Client: The target is the ribosome-associated protein YbcJ from Panacagrimonas perspica.

Target sequence: MRPGTMQRLGVTGFTRDAGACARRLSFRFFPTIRLMQTTTFTLEADYVELNQLLKLCGACESGGAGKMLVAEGRVSVDGKVESRKTAKIRAGQIVNCDDLRIRVVAGPA

Starting nanobody, numbered sequentially along its chain: QLQLVESGGGLVQAGGSMRLSCAASRNINNMLLGWHRQAPGKQRELVAKIGIVRAFYADSVKGRFTISRDNTKNTVYLQMNSLKVEDTAVYYCAAISYRVGGDYWGQGTQVTVSS

Here is the predicted structure of the unmutated complex.
């Protein structure tokens, strides 16, 4: 999904309400093409903590902002919302935050 | 034991462009990389930083500066356009690794913007 998306209307997309545009809350009536930023994070140890992973990947500008993303339920691990900012993320797991998708893989032996 | 070496600084006229490079002595794939600057008499300030996927910019340089990385060359760049006299500073490359606490810094490169 592009912040400037082609907002094609399917069945019900004709109403354009001004207010909540910042939150994208009204666009989900028809799938728009989401521009997911997919990246691979290669572990250097057995795991990485979720807050560090988010910071290193650029999901947030600071540790405090990263804590807020997790507290707001905007981060999922393997499809399930994760509420612990220091959750250990291991090889084979996928972390999603907003439009960011991070595949975590094992490092070289 | 990461070494960072900046290059590309010098004298440039206001309105001009300049590209800084920072070469790292080892792999940078998992690092948070950035450029900071320090003008005379001022505190060092963040200019731009780039994680694995995304970049962030100070408000004063948004739209004029672009940070990028080339992991195959272990190099991070700062493209500076529409330079202003206020951009005059020593520019430092910085890196943070998640495994080892602590920041790594280059020695800095002088950028002087003349009117």
């Amino acid at each position: 999904m592009r912040p400037g998306t082609m907002q094609r209307l399917g069945v019900t997309g004709f109403t354009r309400d001004a207010g909540a545009c910042a939150r994208r809350l009204s666009f989900r009536f028809f799938p728009t093409i989401r521009l997911m930023q997919t990246t691979t994070f290669t572990l250097e140890a057995d795991y990485v903590e979720l807050n560090q992973l988010l910071k290193l990947c650029g999901a947030c500008e600071s540790g405090g902002a990263g804590k807020m993303l997790v507290a707001e339920g905007r981060v999922s691990v393997d499809g399930k919302v994760e509420s612990r900012k220091t959750a250990k993320i291991r090889a084979g797991q996928i972390v999603n935050c907003d439009d960011l998708r991070i595949r975590v893989v094992a490092g070289p032996a | 034991q990461l070494q960072l070496v900046e290059s590309g600084g010098g004298l440039v006229q206001a309105g001009g462009s300049m590209r800084l490079s920072c070469a790292a002595s080892r792999n940078i794939n998992n690092m948070l990389l950035g450029w900071h600057r320090q003008a005379p008499g001022k505190q060092r300030e963040l200019v731009a930083k780039i994680g694995i996927v995304r970049a962030f910019y100070a408000d004063s340089v948004k739209g004029r500066f672009t940070i990028s990385r080339d992991n195959t060359k272990n190099t991070v760049y700062l493209q500076m356009n529409s330079l202003k006299v206020e951009d005059t500073a020593v520019y430092y490359c910085a890196a943070i690794s998640y495994r080892v606490g602590g920041d790594y810094w280059g020695q800095g490169t002088q950028v002087t913007v003349s009117s």

Consultant: All structures here are computed models, and the binding outcomes are predictions drawn from them, not measurements.

Client: In the first trial, is binding to the target diminished in the p.Asn30Leu variant?

Consultant: Yes, it is predicted to be diminished. The binder's Asn30, in CDR1, rests against target Phe41 and hydrogen-bonds to Glu44 and the backbone of Thr42. With leucine, no reliable complex emerges, plausibly because its side chain cannot make hydrogen bonds.

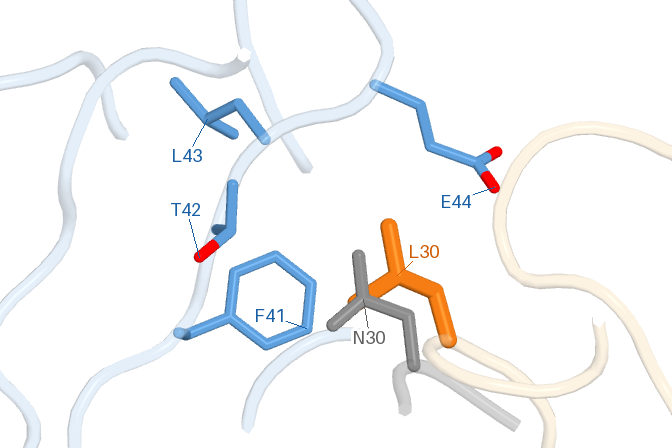
The p.Asn30Leu substitution near target Phe41, Thr42 and Glu44, with the old side chain gray, the new one orange and target residues blue. Throughout, dashed lines are the polar contacts of just the one model drawn; the text goes by what most predictions agree on, which may be fewer bonds.

Client: Should I expect p.Leu32Thr+p.Val53Ile+p.Ile96Tyr to boost binding?

Consultant: No, expect a decline. In the starting binder, Leu32 lies against target Lys55, Ile96 grazes target Leu56, and Val53, in CDR2, sits among target Gln37, Thr39, Cys57 and Leu100. The variant cannot be placed reliably, and no single substitution can be blamed.

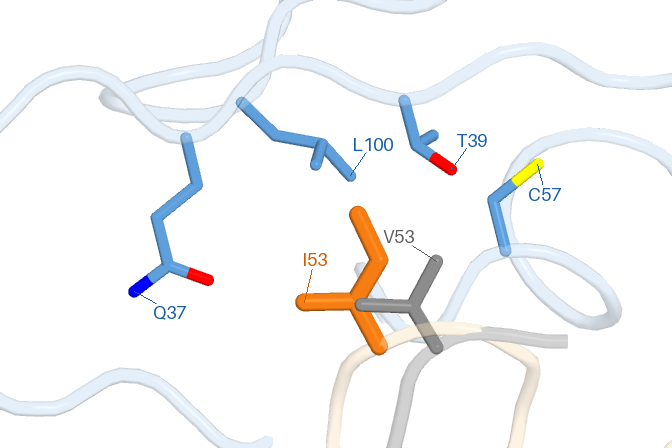
The p.Val53Ile substitution with target Gln37, Thr39, Cys57 and Leu100.

Client: I need a short answer for my report: what is the expected effect of p.Arg54Gln+p.Arg99Trp?

Consultant: It is expected to diminish binding. Binder Arg54 forms a salt bridge with target Asp99 and a hydrogen bond with Gln37, while binder Arg99 leans on target Glu44. Removing positive charges beside these acids may hurt, but the variant's position is too uncertain to tell.

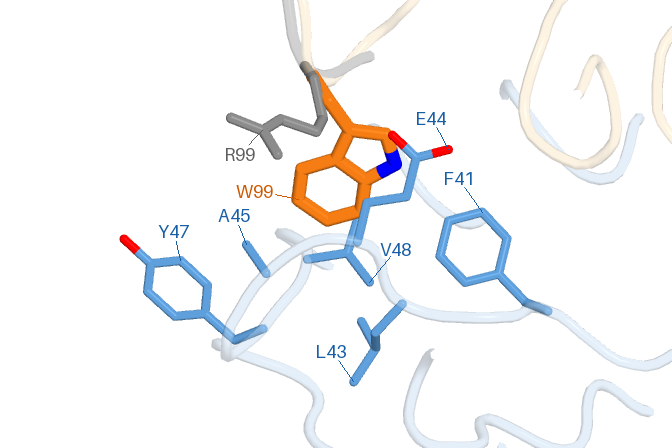
The p.Arg99Trp substitution near target Glu44, Ala45 and Tyr47.

Client: What is the expected affinity change for p.Val53Ile+p.Phe56Ile?

Consultant: A predicted decrease. Binder Val53 pairs backbone to backbone with target Cys57, and the ring of binder Phe56 covers the target loop at Gly58, Cys60 and Glu61. There is no dependable model of the variant; extra bulk at 53 or loss of the ring could each disturb CDR2.

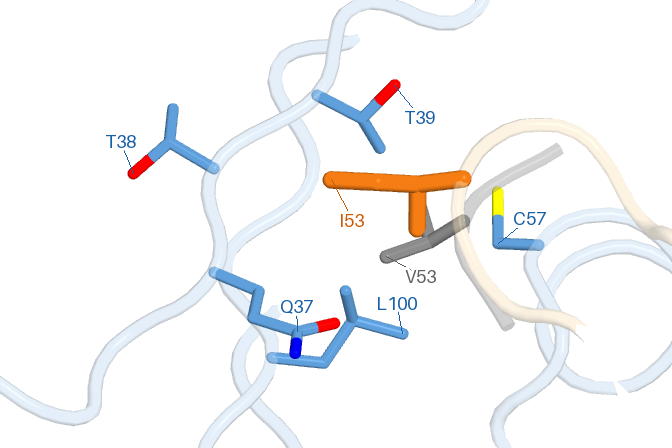
The p.Val53Ile substitution beside target Gln37, Thr38, Thr39, Cys57 and Leu100.

Client: Should I prioritize p.Asn30Val+p.Val53Ile+p.Phe56Asn when choosing which binders to make?

Consultant: No, deprioritize it; predicted binding falls. The binder gives up both the amide that bonds to target Thr42 and the ring over the target's Gly58 loop, while enlarging residue 53. No convincing arrangement results, and the three effects cannot be separated.

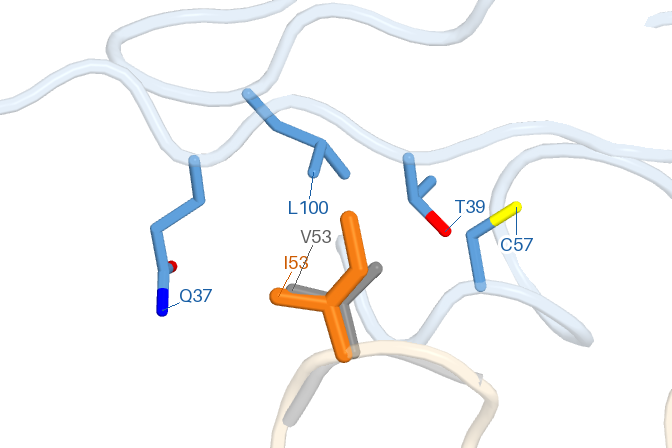
The p.Val53Ile substitution, with the variant overlaid on the earlier design's pose, near target Thr39, Cys57 and Leu100.

Client: Weaker or stronger: the binder with p.Leu32Met+p.Gly51Trp?

Consultant: Weaker, by prediction, so the starting design remains the incumbent. Binder Leu32 contacts target Lys55, and binder Gly51 just brushes target Leu56, Cys57 and Gly58. Tryptophan may not fit where glycine sits, though the variant's contacts are unresolved and methionine could also contribute.

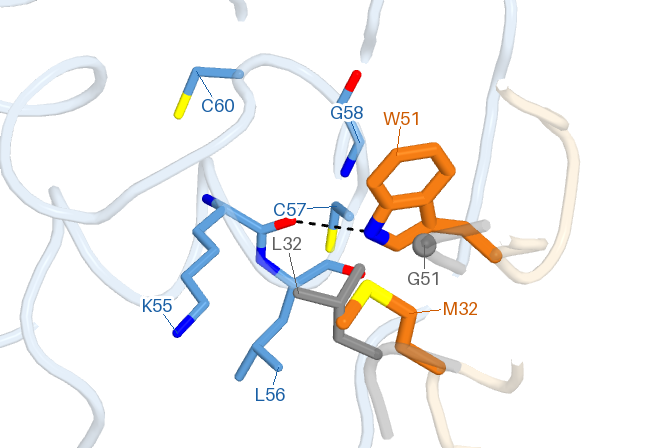
The p.Gly51Trp and p.Leu32Met substitutions near target Lys55, Leu56, Cys57 and Gly58.

Client: Is binding diminished in the p.Ile96Asp variant?

Consultant: No, it is predicted to be enhanced, and this becomes the incumbent. In the binder's CDR3, Ile96 hardly reaches target Leu56, whereas Asp96 forms a salt bridge with Lys55 on the target helix. That charge pair apparently outweighs the packing lost between binder Lys49 and target Glu61, and between binder Val53 and target Cys57.

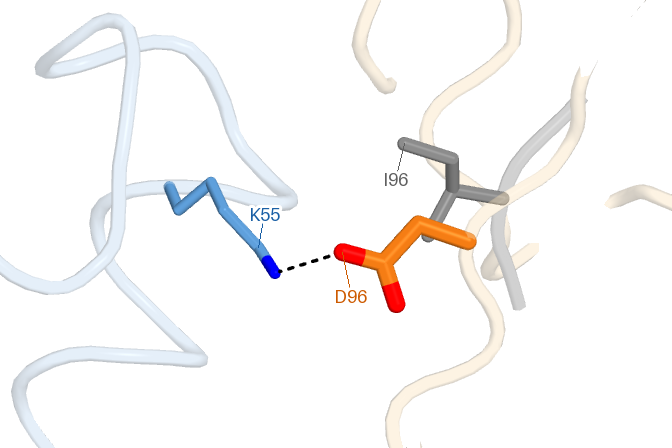
The p.Ile96Asp substitution with target Lys55.

Client: Should I expect a boost in binding from adding p.Asn30Gln+p.Asp103Pro?

Consultant: Yes, a boost is predicted, and both substitutions carry forward. Binder Gln30 keeps the contact with target Phe41 and the bond to the Thr42 backbone, adds packing against Thr42, and lets go of Glu44. Binder residue 103 has no lasting target contact before or after. Proline might shape CDR3, but the contacts do not establish which change helps.

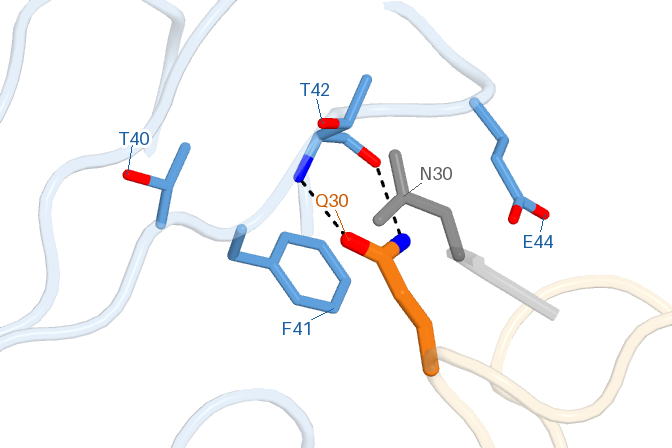
The p.Asn30Gln substitution near target Phe41, Thr42 and Glu44.

Client: Briefly, what is the expected effect of p.Gln30Ser+p.Ser97Ile+p.Arg99Gly on binding?

Consultant: It is expected to enhance binding greatly, and all three join the incumbent. Binder Ser30 retains the contact with target Phe41 and the bond to the Thr42 backbone. Binder residue 97 goes from skimming target Leu56 to packing against Glu44. Binder Gly99 surrenders arginine's packing and hydrogen bond to target Glu44 and only grazes Ala45.

Elsewhere, binder Arg26 gains a salt bridge with target Glu44, and binder Leu32 reaches target Leu56. Binder Ile52 stops packing against that leucine but adds a backbone hydrogen bond to target Cys57, while binder Tyr98 leaves target Phe41 and Glu44. The gain may reflect this broader resettling, so no one substitution earns the credit.

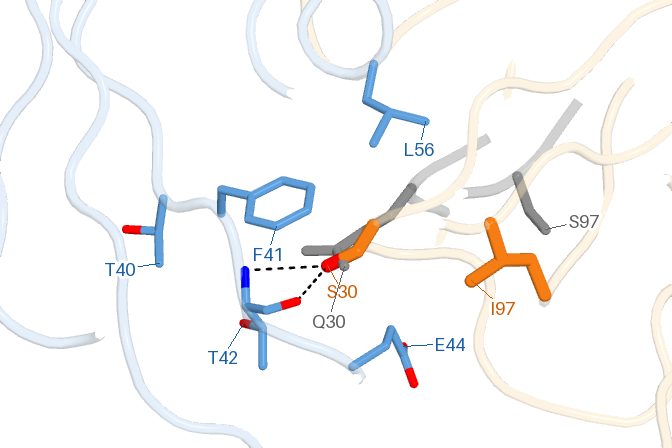
The p.Gln30Ser and p.Ser97Ile substitutions with target Phe41, Thr42, Glu44 and Leu56.

Client: What affinity change is expected for p.Arg26Gly+p.Tyr98Trp?

Consultant: A large predicted decrease. Binder Gly26 loses the salt bridge to target Glu44. Binder Trp98 lies against target Tyr47, Val48, Glu49 and Gln52, as tyrosine does, but trades the hydrogen bond to Glu49 for one to the Tyr47 backbone. Either lost polar contact could account for the drop.

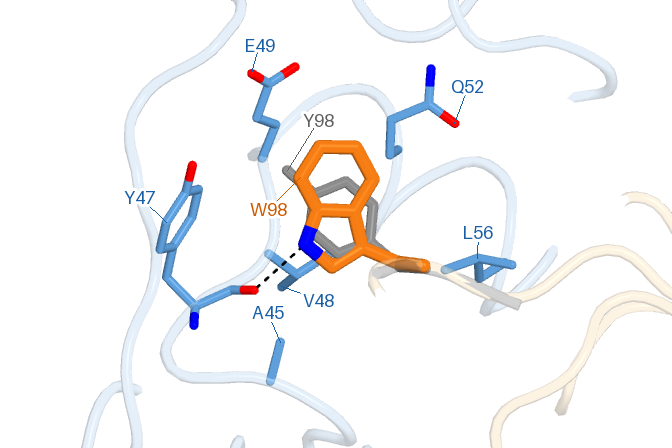
The p.Tyr98Trp substitution among target Tyr47, Val48, Glu49 and Gln52.

Client: Should I prioritize p.Ser30Asn+p.Phe56Tyr?

Consultant: No, deprioritize it; computed binding falls sharply. The variant has no trustworthy placement. Asparagine at binder position 30 bonds to target Thr42 in earlier designs, which casts suspicion on tyrosine's added hydroxyl beside the target's Gly58 loop, although this trial does not isolate it.

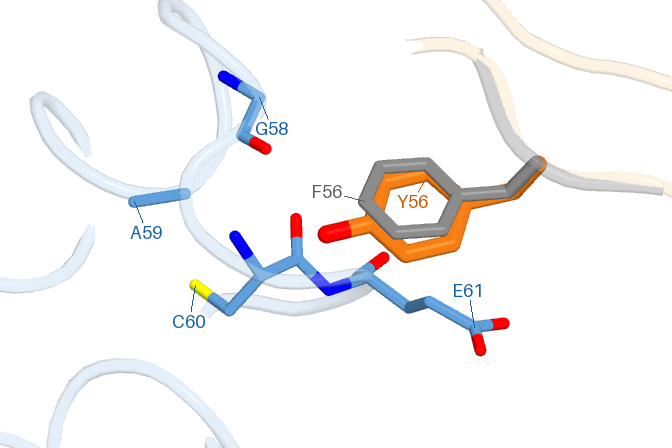
The p.Phe56Tyr substitution, with the variant overlaid on the earlier design's pose, near target Gly58 through Glu61.

Client: Weaker or stronger with p.Phe56Glu alone?

Consultant: Much weaker, according to the prediction. Binder Phe56 offers a flat, nonpolar face to target Gly58, Cys60 and Glu61, and glutamate yields no credible complex. Losing that face is the likely cause, perhaps compounded by placing an acid near target Glu61.

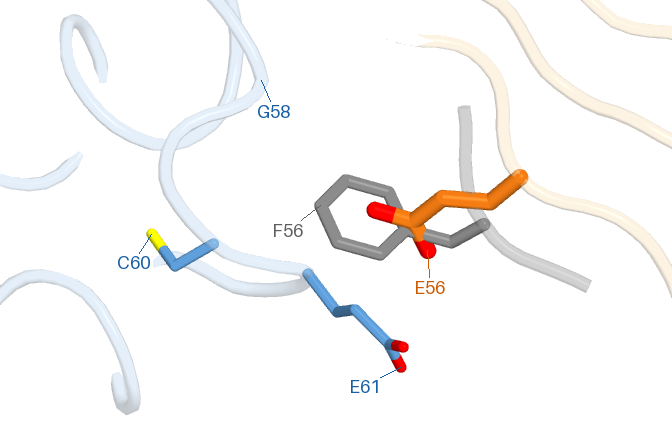
The p.Phe56Glu substitution with target Gly58, Cys60 and Glu61.

Client: Is binding diminished with p.Gly51Leu+p.Gly102Thr?

Consultant: Yes, predicted binding is greatly diminished. Binder Gly51 lightly touches the end of the target helix, binder Gly102 has no consistent target contact, and the variant's geometry is uncertain. Crowding at 51 would also fit the tryptophan result there, but neither trial changes that position alone.

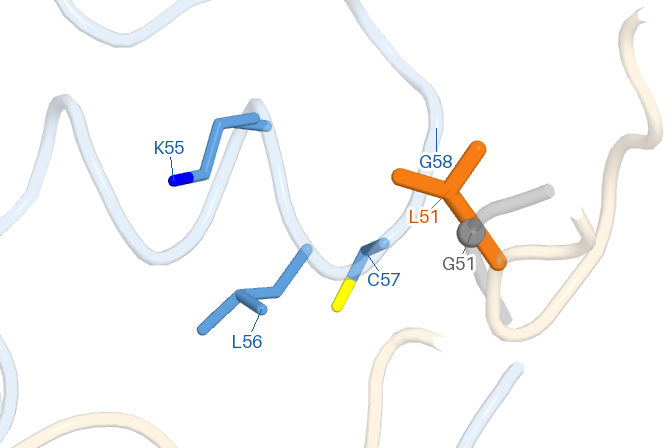
The p.Gly51Leu substitution near target Lys55 through Gly58.

Client: Should I expect p.Ala55Pro+p.Phe56Tyr+p.Gly99Arg to boost binding?

Consultant: No, expect a steep decline. Of these binder residues, only Phe56 has substantial contacts, on the target's Gly58 loop. Tyrosine may fit poorly there, proline may distort CDR2, or arginine may undo the resettling of CDR3. With no reliable complex, the cause stays open.

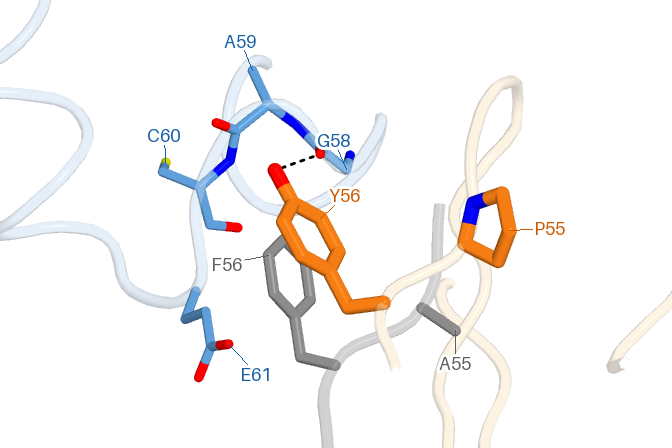
The p.Phe56Tyr and p.Ala55Pro substitutions near target Gly58 through Glu61.

Client: For my report, what is the expected effect of p.Tyr98Leu?

Consultant: It is expected to diminish binding greatly. Binder Leu98 touches target Val48, Gln52 and Leu56, but loses Tyr47 and Glu49, including the hydrogen bond. Binder Leu32 also parts from target Leu56, and binder Val100 from target Glu44. This site seems to favor tyrosine's combination of a ring and a hydroxyl.

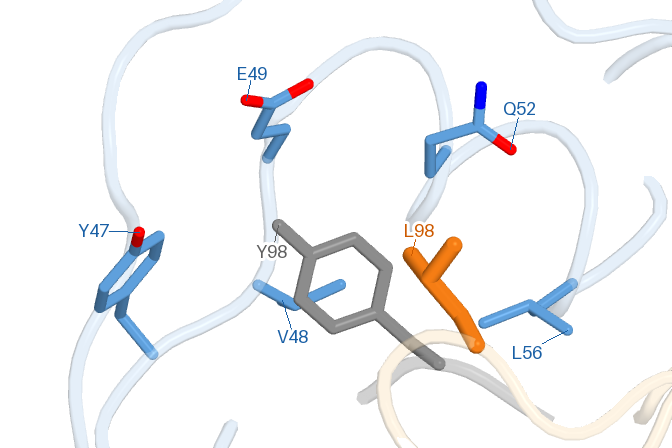
The p.Tyr98Leu substitution among target Tyr47, Val48, Glu49, Gln52 and Leu56.

Client: What is the expected affinity change for p.Phe56Arg?

Consultant: A large decrease is predicted. Binder Arg56 still lies against target Cys60 and Glu61, and hydrogen-bonds to the backbone of Gly58 and Ala59. However, the packing on target Gly58 disappears, as does binder Ile52's backbone bond to target Cys57. New hydrogen bonds apparently cannot replace the fit of the phenyl ring.

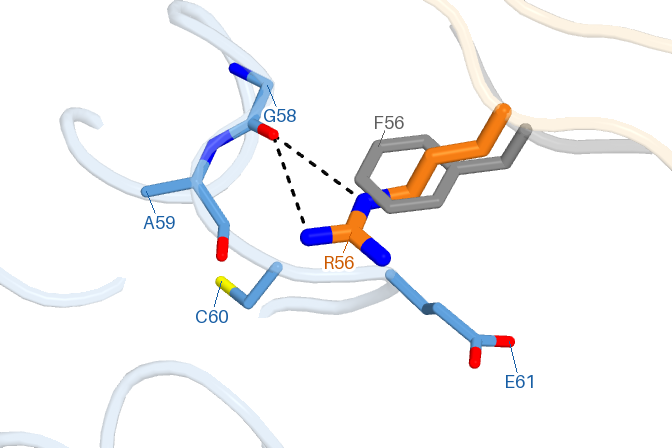
The p.Phe56Arg substitution with target Gly58, Ala59, Cys60 and Glu61.

Client: Does p.Arg54Ile deserve priority?

Consultant: No; modelled binding falls steeply. Binder Ile54 keeps the contact with target Gly58 but cannot supply arginine's hydrogen bond to Gln37. Binder Leu32 also loses target Leu56, and binder Ile52 its backbone bond to target Cys57, suggesting that arginine helps seat the wider interface.

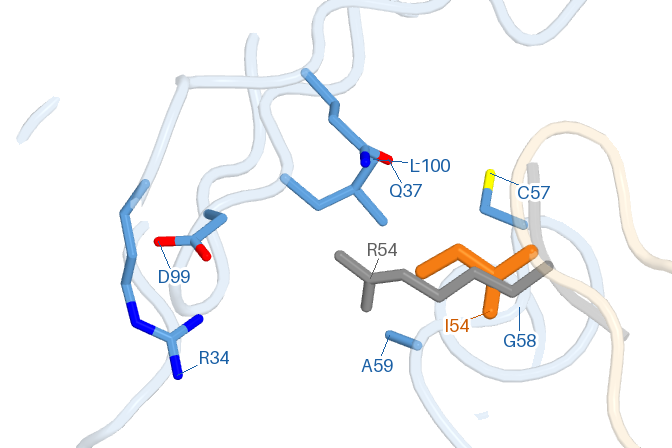
The p.Arg54Ile substitution near target Gln37, Gly58 and Asp99.

Client: Weaker or stronger: the binder with p.Val53Ile+p.Phe56Ser+p.Gly99Arg?

Consultant: Far weaker, by prediction. In the incumbent, Val53 nestles against target Thr39 and Leu100, and Gly99 skims target Ala45. The variant cannot be positioned with confidence. Removing the binder's Phe56 ring could suffice, given the single substitutions there, though the other changes may add to it.

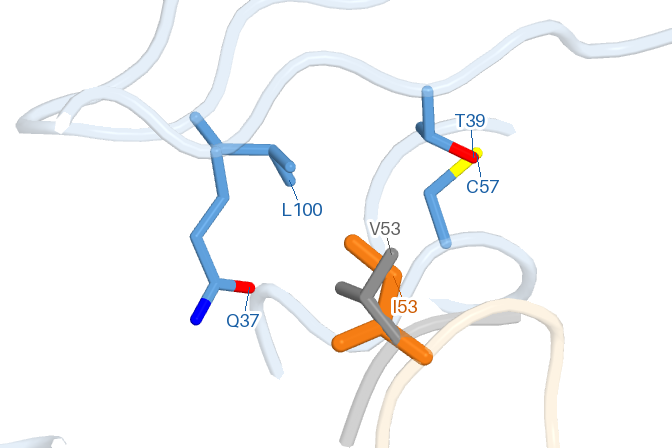
The p.Val53Ile substitution among target Gln37, Thr39, Cys57 and Leu100.

Client: Is binding diminished in the p.Phe56Lys+p.Ile97Arg+p.Tyr98Thr variant?

Consultant: Yes, it is predicted to be severely diminished. The binder loses the rings that meet the target's Gly58 and Tyr47 loops, plus the isoleucine against target Glu44. No dependable complex shows whether binder Arg97 could pair with that acid, and the missing rings are a plausible cause.

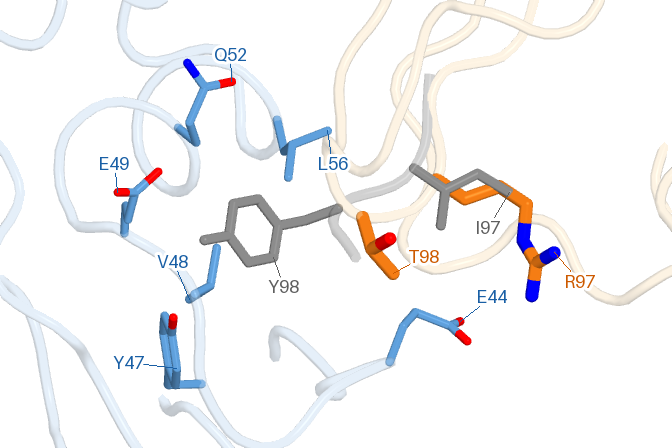
The p.Tyr98Thr and p.Ile97Arg substitutions, with the variant overlaid on the earlier design's pose, near target Glu44, Tyr47, Glu49 and Gln52.

Client: Which design is best overall?

Consultant: The incumbent from the ninth trial, which differs from the start by p.Asn30Ser+p.Ile96Asp+p.Ser97Ile+p.Arg99Gly+p.Asp103Pro. It is predicted to bind far better than the start, with a confidently modelled interface.

Final sequence: QLQLVESGGGLVQAGGSMRLSCAASRNINSMLLGWHRQAPGKQRELVAKIGIVRAFYADSVKGRFTISRDNTKNTVYLQMNSLKVEDTAVYYCAADIYGVGGPYWGQGTQVTVSS

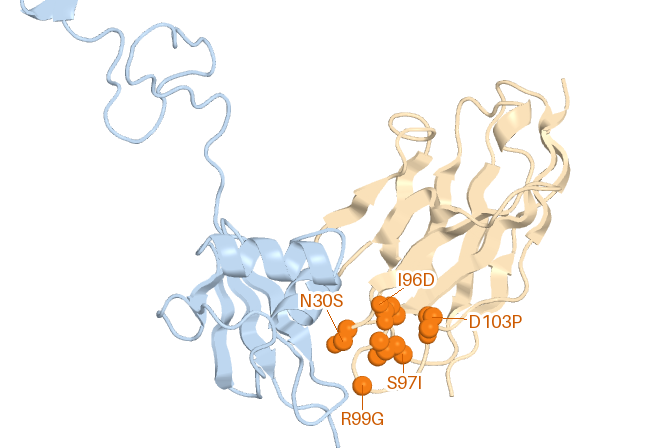
The whole final complex, with the target pale blue, the binder pale orange and side chains that differ from the start as orange spheres.

Client: What does this target want from a binder?

Consultant: In CDR2, the predictions favor Ile52 and Val53 pairing with the target backbone at Leu56 and Cys57, Arg54 hydrogen-bonding to target Gln37, and Phe56 covering the target's Gly58 loop. In CDR3, they favor an acid at 96 facing target Lys55, the only gain traced to one substitution, and tyrosine at 98 bonding to target Glu49.

With evidence only from combined changes, they also favor a small hydrogen-bonding residue at binder position 30 for the target's Thr42 backbone, binder Arg26 and Ile97 around target Glu44, and Gly99 and Pro103 in CDR3.

They argue against charged replacements for binder Phe56, and against aliphatic side chains at binder positions 30, 54 and 98. Bulk at 51, isoleucine at 53 and tyrosine at 56 also look unfavorable, though each appears only alongside other substitutions.